# Reading a minibinder's interface with YdeE

The starting design is a 75-residue, three-helix minibinder lying against YdeE, a putative transcriptional regulator from Thermoactinomycetaceae. All structures and binding effects here come from computer prediction, not laboratory experiments.

Target: MEPKVTNKEEILVVGIATTTNNEKELSNTGEISKLWSRFYTEEIFHVIINQAAPTEVLGVYTQYTTGASGDYLMLIGQQVSNTNQTDDKLVQIKIPASKYLVFTSKQGPVAQVVPETWNMIWQWFEEHDSKRAFTGDFELYDERGKNPEQAIVDIYISIK

Starting design: MSKKSREERRKERNEQLFIPLINAASAYFYQVLATGKGDLDKIEEYYLELLDDERLKKRIREIFKEFREILEKKK

The binder's helix 1 makes most of the contacts, passing the target's W122, W118, W36 and Y40. Helix 2 rests near the target's A111, and helix 3 near its L26. Each design modifies the reference, the best design so far. Substituted residues are always the binder's, and the partners they touch are the target's.

## 1. What does F18→L/Y30→H/G38→H do?

In helix 1, F18 touches E25 and L26, and Y30 lies against W36, S37 and Y40. Loop residue G38 grazes E149. Predicted binding is about unchanged, so the starting design remains the reference. Histidine 30 keeps tyrosine's partners and hydrogen-bonds to S33, while leucine 18 still meets L26, suggesting that both are adequate stand-ins.

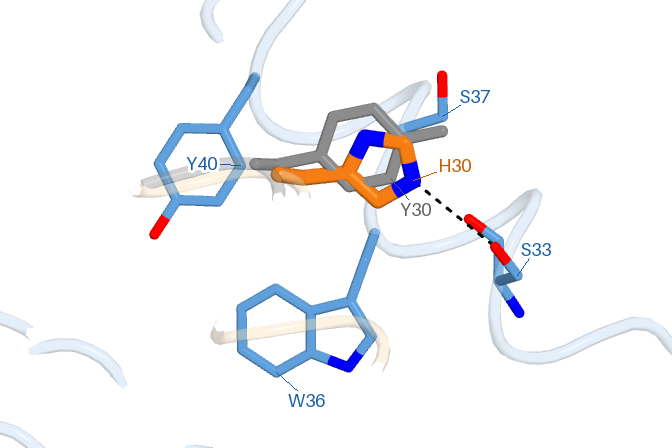
Y30→H beside the target's S33, W36, S37 and Y40, with the old side chain gray, the new one orange and target residues blue. These views use one predicted model apiece and draw its polar contacts as dashes; the discussion ignores those that don't recur across predictions.

## 2. How does R55→W fare?

R55, in helix 3, only brushes L26. The modelled interaction stays about level, and the substitution is dropped. Tryptophan hydrogen-bonds to the L26 backbone, but binder residues I19 and I22 lose contact with I32, perhaps cancelling the gain.

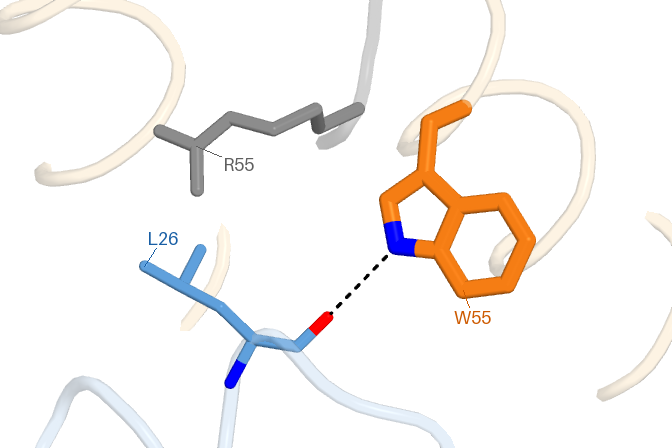
R55→W near the target's L26.

## 3. What follows from F18→L/I43→V/L56→P?

F18 and helix 3's L56 both touch L26, while helix 2's I43 rests on A111. This design is expected to be a weaker binder and is set aside. Those contacts all survive, so they explain little. Proline may disturb helix 3, though its effect is not isolated.

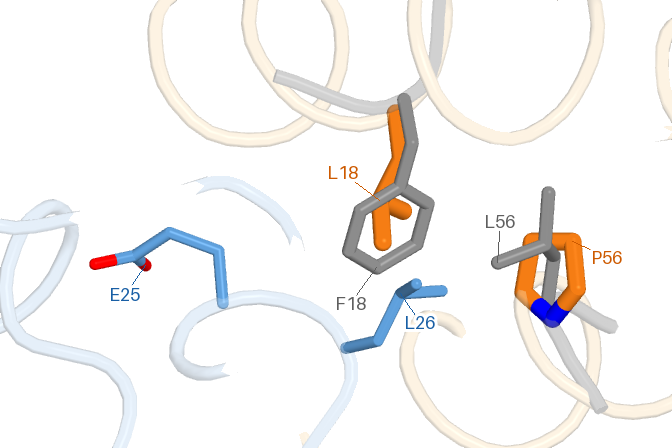
F18→L and L56→P by the target's E25 and L26.

## 4. What happens with A27→Y?

A27, in helix 1, touches only W36. The modelled interaction gets stronger, and this design becomes the reference. Tyrosine keeps W36, reaches V110, Y141 and G145, and hydrogen-bonds to the G145 backbone. Its ring probably fills a hollow that alanine leaves empty, with the hydroxyl finding a polar partner at the far end.

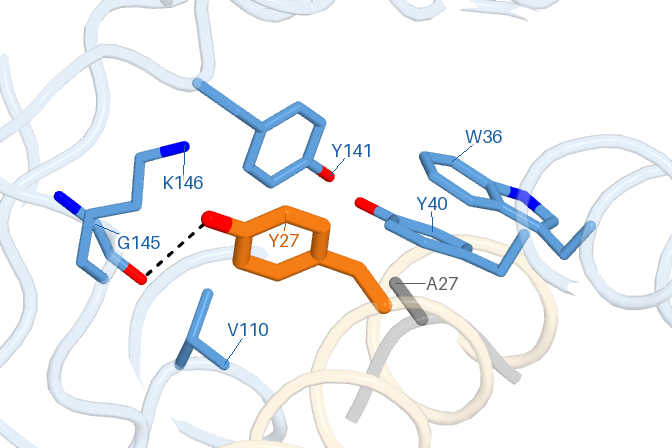
A27→Y among the target's W36, V110, Y141 and G145.

## 5. And P20→M/K37→I/Y47→W?

Helix 1's P20 touches W118, loop residue K37 skims P148 and E149, and helix 2's Y47 rests on A111, hydrogen-bonding to its backbone. The design is predicted to bind more tightly, so all three substitutions enter the reference.

Methionine extends among Y61, P115, W118 and W122, where a flexible nonpolar chain plausibly suits the rings. Removing proline may also steady the helix. Isoleucine settles against P148 and E149, and tryptophan keeps the backbone bond while touching Q112 and P115. No substitution can be credited alone.

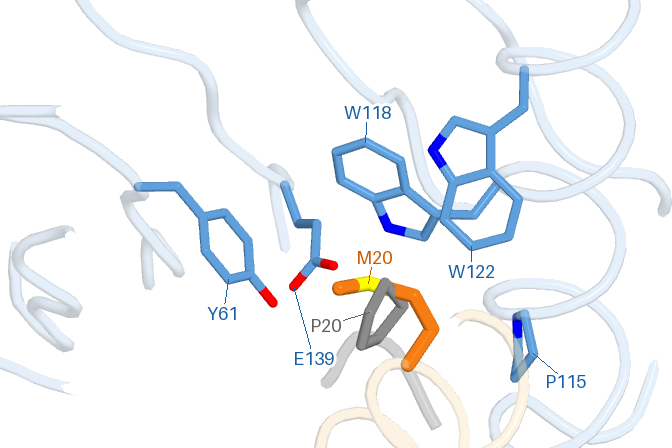
P20→M among the target's Y61, P115, W118 and W122.

## 6. Where does Y28→I/Q31→S/R59→S lead?

Y28 lies against V110, A111 and P148 and hydrogen-bonds to E149. Q31 bonds to Y40, and helix 3's R59 to the S27 backbone. The design is expected to be a far weaker binder and is discarded. It has no reliably predicted placement, so new contacts cannot be read. Shortening these polar anchors together may remove too much support.

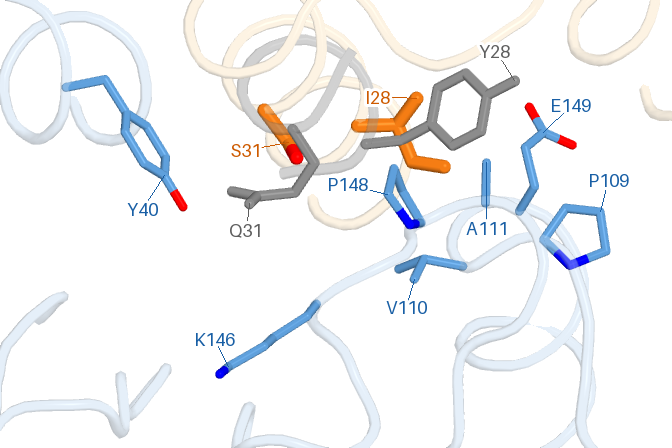
Y28→I and Q31→S near the target's Y40, V110, A111, P148 and E149.

## 7. What about S26→G/Q31→R/W47→Y?

S26 hydrogen-bonds to S33 and touches W36, Q31 bonds to Y40, and W47 meets Q112 and P115. Little changes in predicted binding, and the reference stands. Glycine gives up the S33 bond, arginine bonds to the K146 backbone instead of Y40, and tyrosine retains the A111 backbone bond. Gains may offset losses, and tryptophan appears dispensable in this combination.

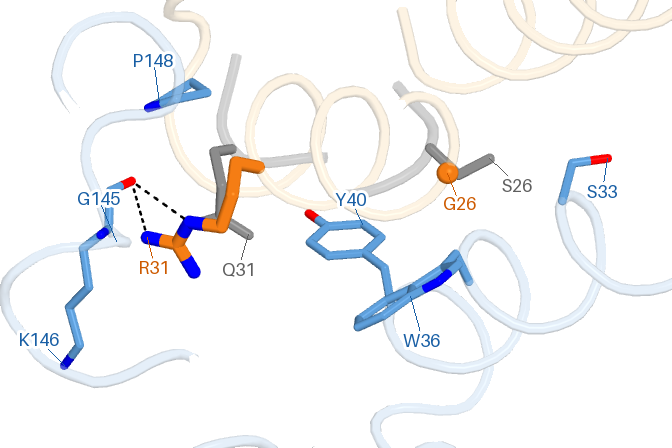
Q31→R and S26→G near the target's S33, W36, Y40 and K146.

## 8. What is the effect of L17→F?

L17, in helix 1, nestles against P115, N119 and W122. The substitution is expected to hurt and is not kept. Phenylalanine has the same partners, but the binder's M20 loses P115 and its N23 loses a backbone hydrogen bond to W36. The rigid ring may fit less well than leucine, nudging the helix.

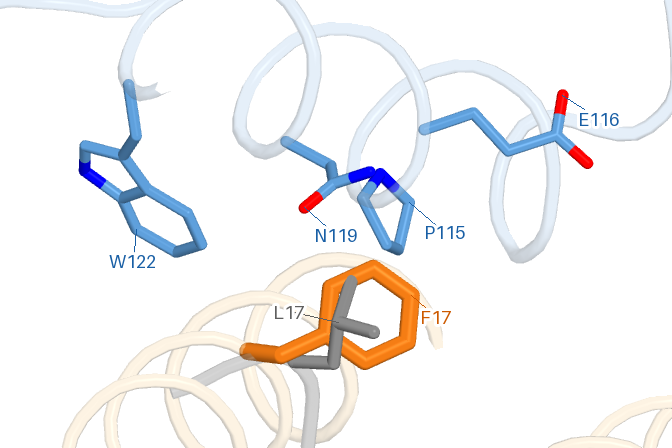
L17→F against the target's P115, N119 and W122.

## 9. Does K42→R matter?

K42, in helix 2, forms a salt bridge with E149. The design is predicted to bind about as tightly, so lysine stays. Arginine preserves the bridge, suggesting that either positive side chain serves.

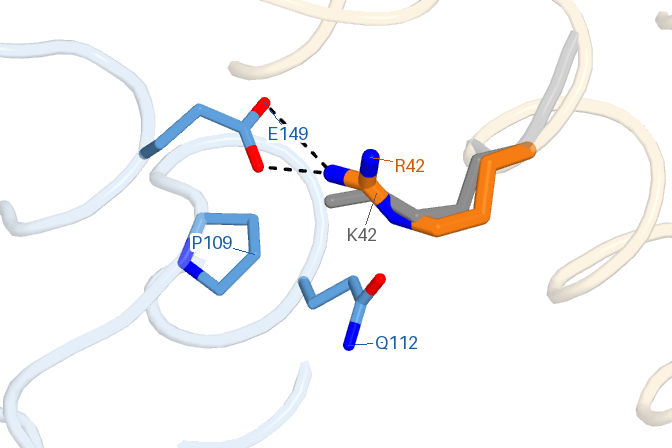
K42→R near the target's E149.

## 10. How does L21→M/D39→S/I43→F turn out?

L21 grazes A111 and P115, loop residue D39 grazes E149, and I43 sits on P109, A111 and Q112. The modelled interaction gets much weaker, and the design is dropped. Methionine now rests on P115, phenylalanine trades Q112 for E149, and the binder's Y27 loses packing against G145. Added bulk may displace the helices, though losing aspartate could also matter.

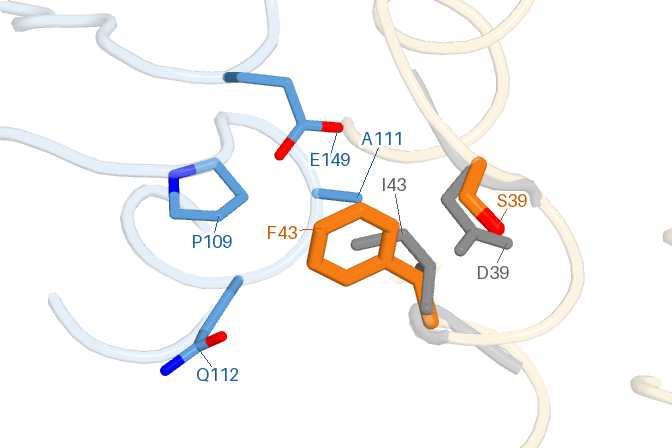
I43→F and D39→S near the target's P109, A111, Q112 and E149.

## 11. What comes of Q16→S/L17→H/Y46→R?

Q16 and L17 both lean on W122, while helix 2's Y46 touches Q112 and hydrogen-bonds to E116. Together the substitutions are expected to hurt badly, and none is retained. Serine bonds to N22 and arginine to Q112, but the E116 bond disappears. Histidine keeps leucine's partners, yet may be too polar for that spot.

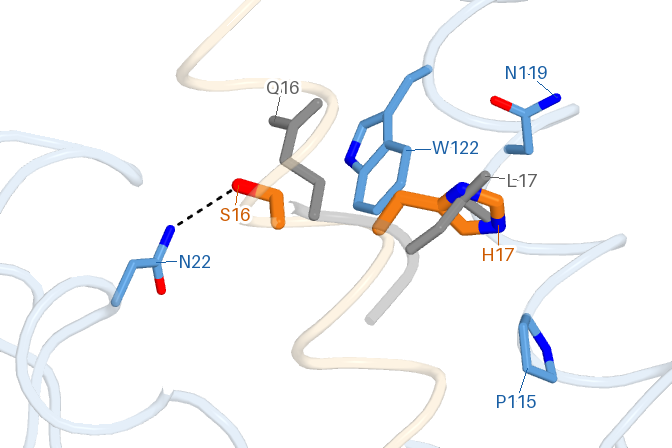
L17→H and Q16→S near the target's N22, P115, N119 and W122.

## 12. What does Y27→L/Y30→K/W47→Y bring?

Y27 bonds to the G145 backbone, Y30 bonds to S37 and touches Y40 and T41, and W47 meets Q112 and P115. The design is predicted to bind far more weakly, leaving the reference unchanged. Leucine loses G145, and lysine loses T41 and the S37 bond. Since W47→Y is tolerated in design 7, suspicion falls on the rings removed from helix 1.

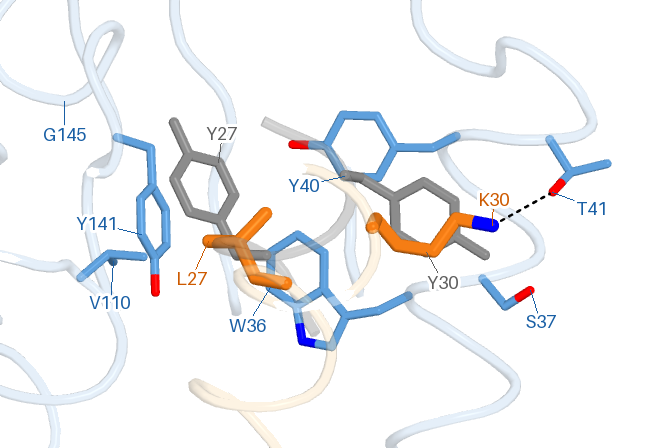
Y27→L and Y30→K by the target's W36, S37, Y40, Y141 and G145.

## 13. And L17→V/Q31→I/F67→Y?

L17 touches P115, N119 and W122, Q31 bonds to Y40, and helix 3's F67 brushes S33. A much weaker binder is expected, so these are left behind. Valine falls short of P115, isoleucine cannot make the Y40 bond, and tyrosine remains peripheral. Either loss could contribute, and unlike arginine, isoleucine 31 offers no replacement bond.

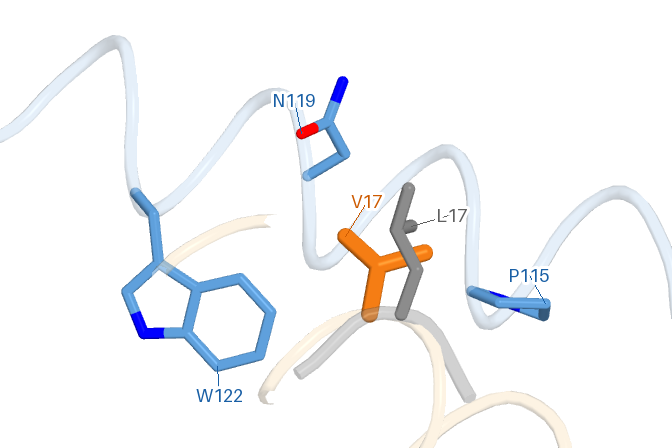
L17→V beside the target's P115, N119 and W122.

## 14. What changes with E15→A/A25→G/D39→Q?

E15 touches L26, while A25 and D39 merely skim A111 and E149, respectively. The modelled interaction gets far weaker, and the reference holds. Alanine keeps L26 and residue 39 gains a backbone hydrogen bond with E149, but the binder's R13 and L17 lose W122. Glycine may loosen helix 1, though the cause is unresolved.

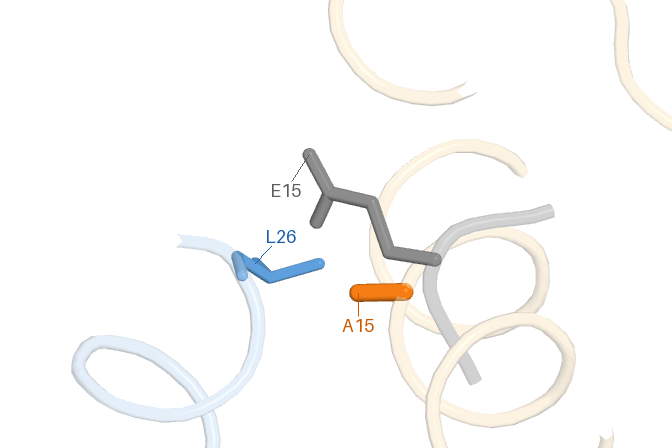
E15→A beside the target's L26.

## 15. How does A34→E compare?

A34, in helix 1, makes no lasting contact with the target. The substitution is expected to make little difference and is not adopted. Glutamate finds no steady partner either, probably explaining the tolerance.

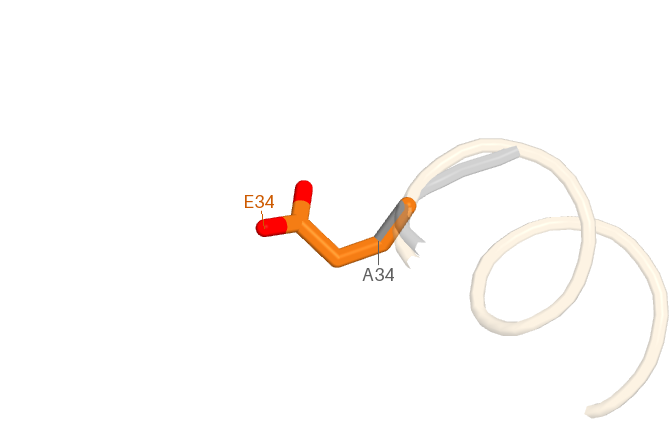
A34→E, with no target residue close enough to draw.

## 16. What does Q16→I do?

Q16 lies against W122. The design is predicted to bind more weakly, so glutamine stays. Isoleucine still touches W122, but the binder's L17 and M20 lose it, and its R13 loses a salt bridge with E126. A side chain branching so near the backbone may unsettle this cluster.

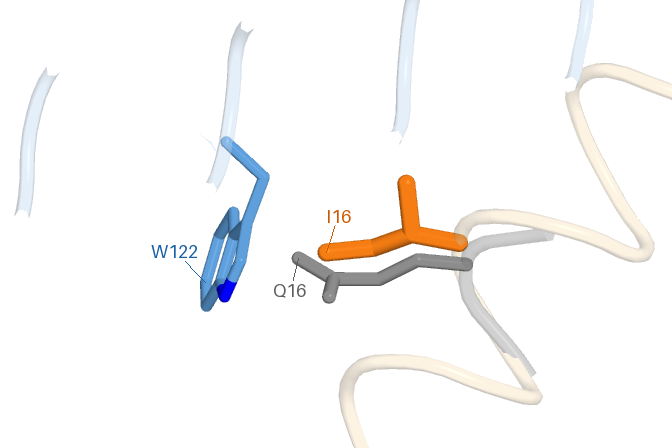
Q16→I against the target's W122.

## 17. What results from E15→R/A24→Q/Y46→E?

E15 touches L26, A24 sits against V114 and P115, and Y46 bonds to E116. The design is expected to be a far weaker binder and is not kept. Arginine shifts to N22, and glutamine bonds to E139 and Y141. Those bonds may come at the cost of crowding, while glutamate 46 loses the E116 bond and may be repelled by that residue.

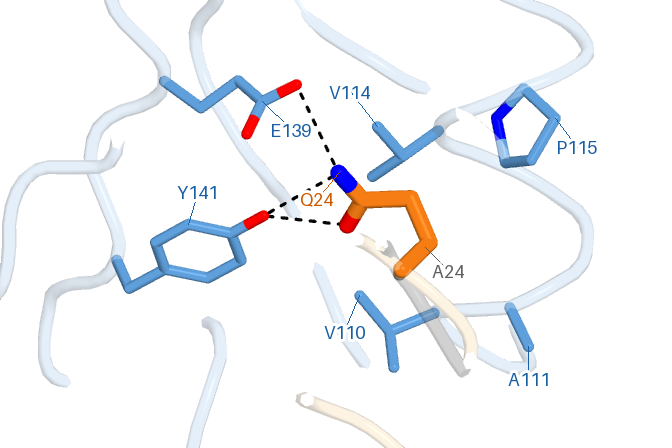
A24→Q among the target's V114, P115, E139 and Y141.

## What this target wants from a binder

The best overall is design 5, carrying P20→M/A27→Y/K37→I/Y47→W. It is predicted to bind far more tightly than the starting design, with a confidently modelled interface.

Final design: MSKKSREERRKERNEQLFIMLINAASYYFYQVLATGIGDLDKIEEYWLELLDDERLKKRIREIFKEFREILEKKK

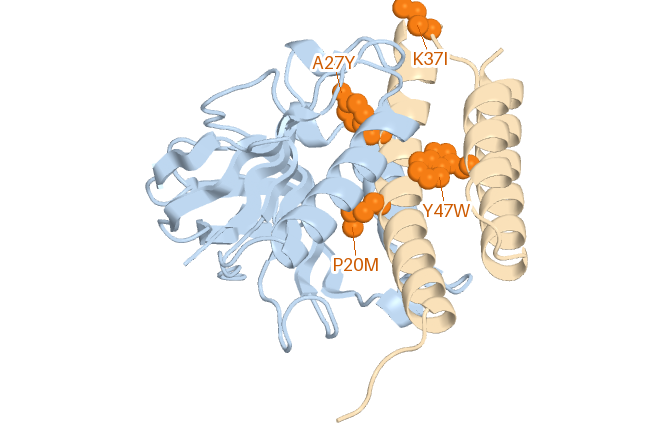
The final complex, with the target pale blue, the binder pale orange and side chains differing from the start as orange spheres.

The predictions favor a helix 1 fitted to the target's aromatic patches. Substitutions tested alone support tyrosine at binder position 27, reaching past W36 to G145, leucine over phenylalanine at 17, and glutamine over isoleucine at 16.

Combined substitutions suggest, less firmly, methionine at 20, a small residue at 24, tyrosine at 28, a hydrogen-bonding ring at 30 and a long polar side chain at 31. Beyond helix 1, they favor isoleucine at 37 and 43, tyrosine at 46, and tryptophan or tyrosine at 47. Either lysine or arginine at 42 pairs with the target's E149.

The predictions caution against stripping polar anchors, adding bulk to snug sites, and introducing proline at 56 or glycine at 25. They reward new contacts only when the surrounding fit is largely preserved.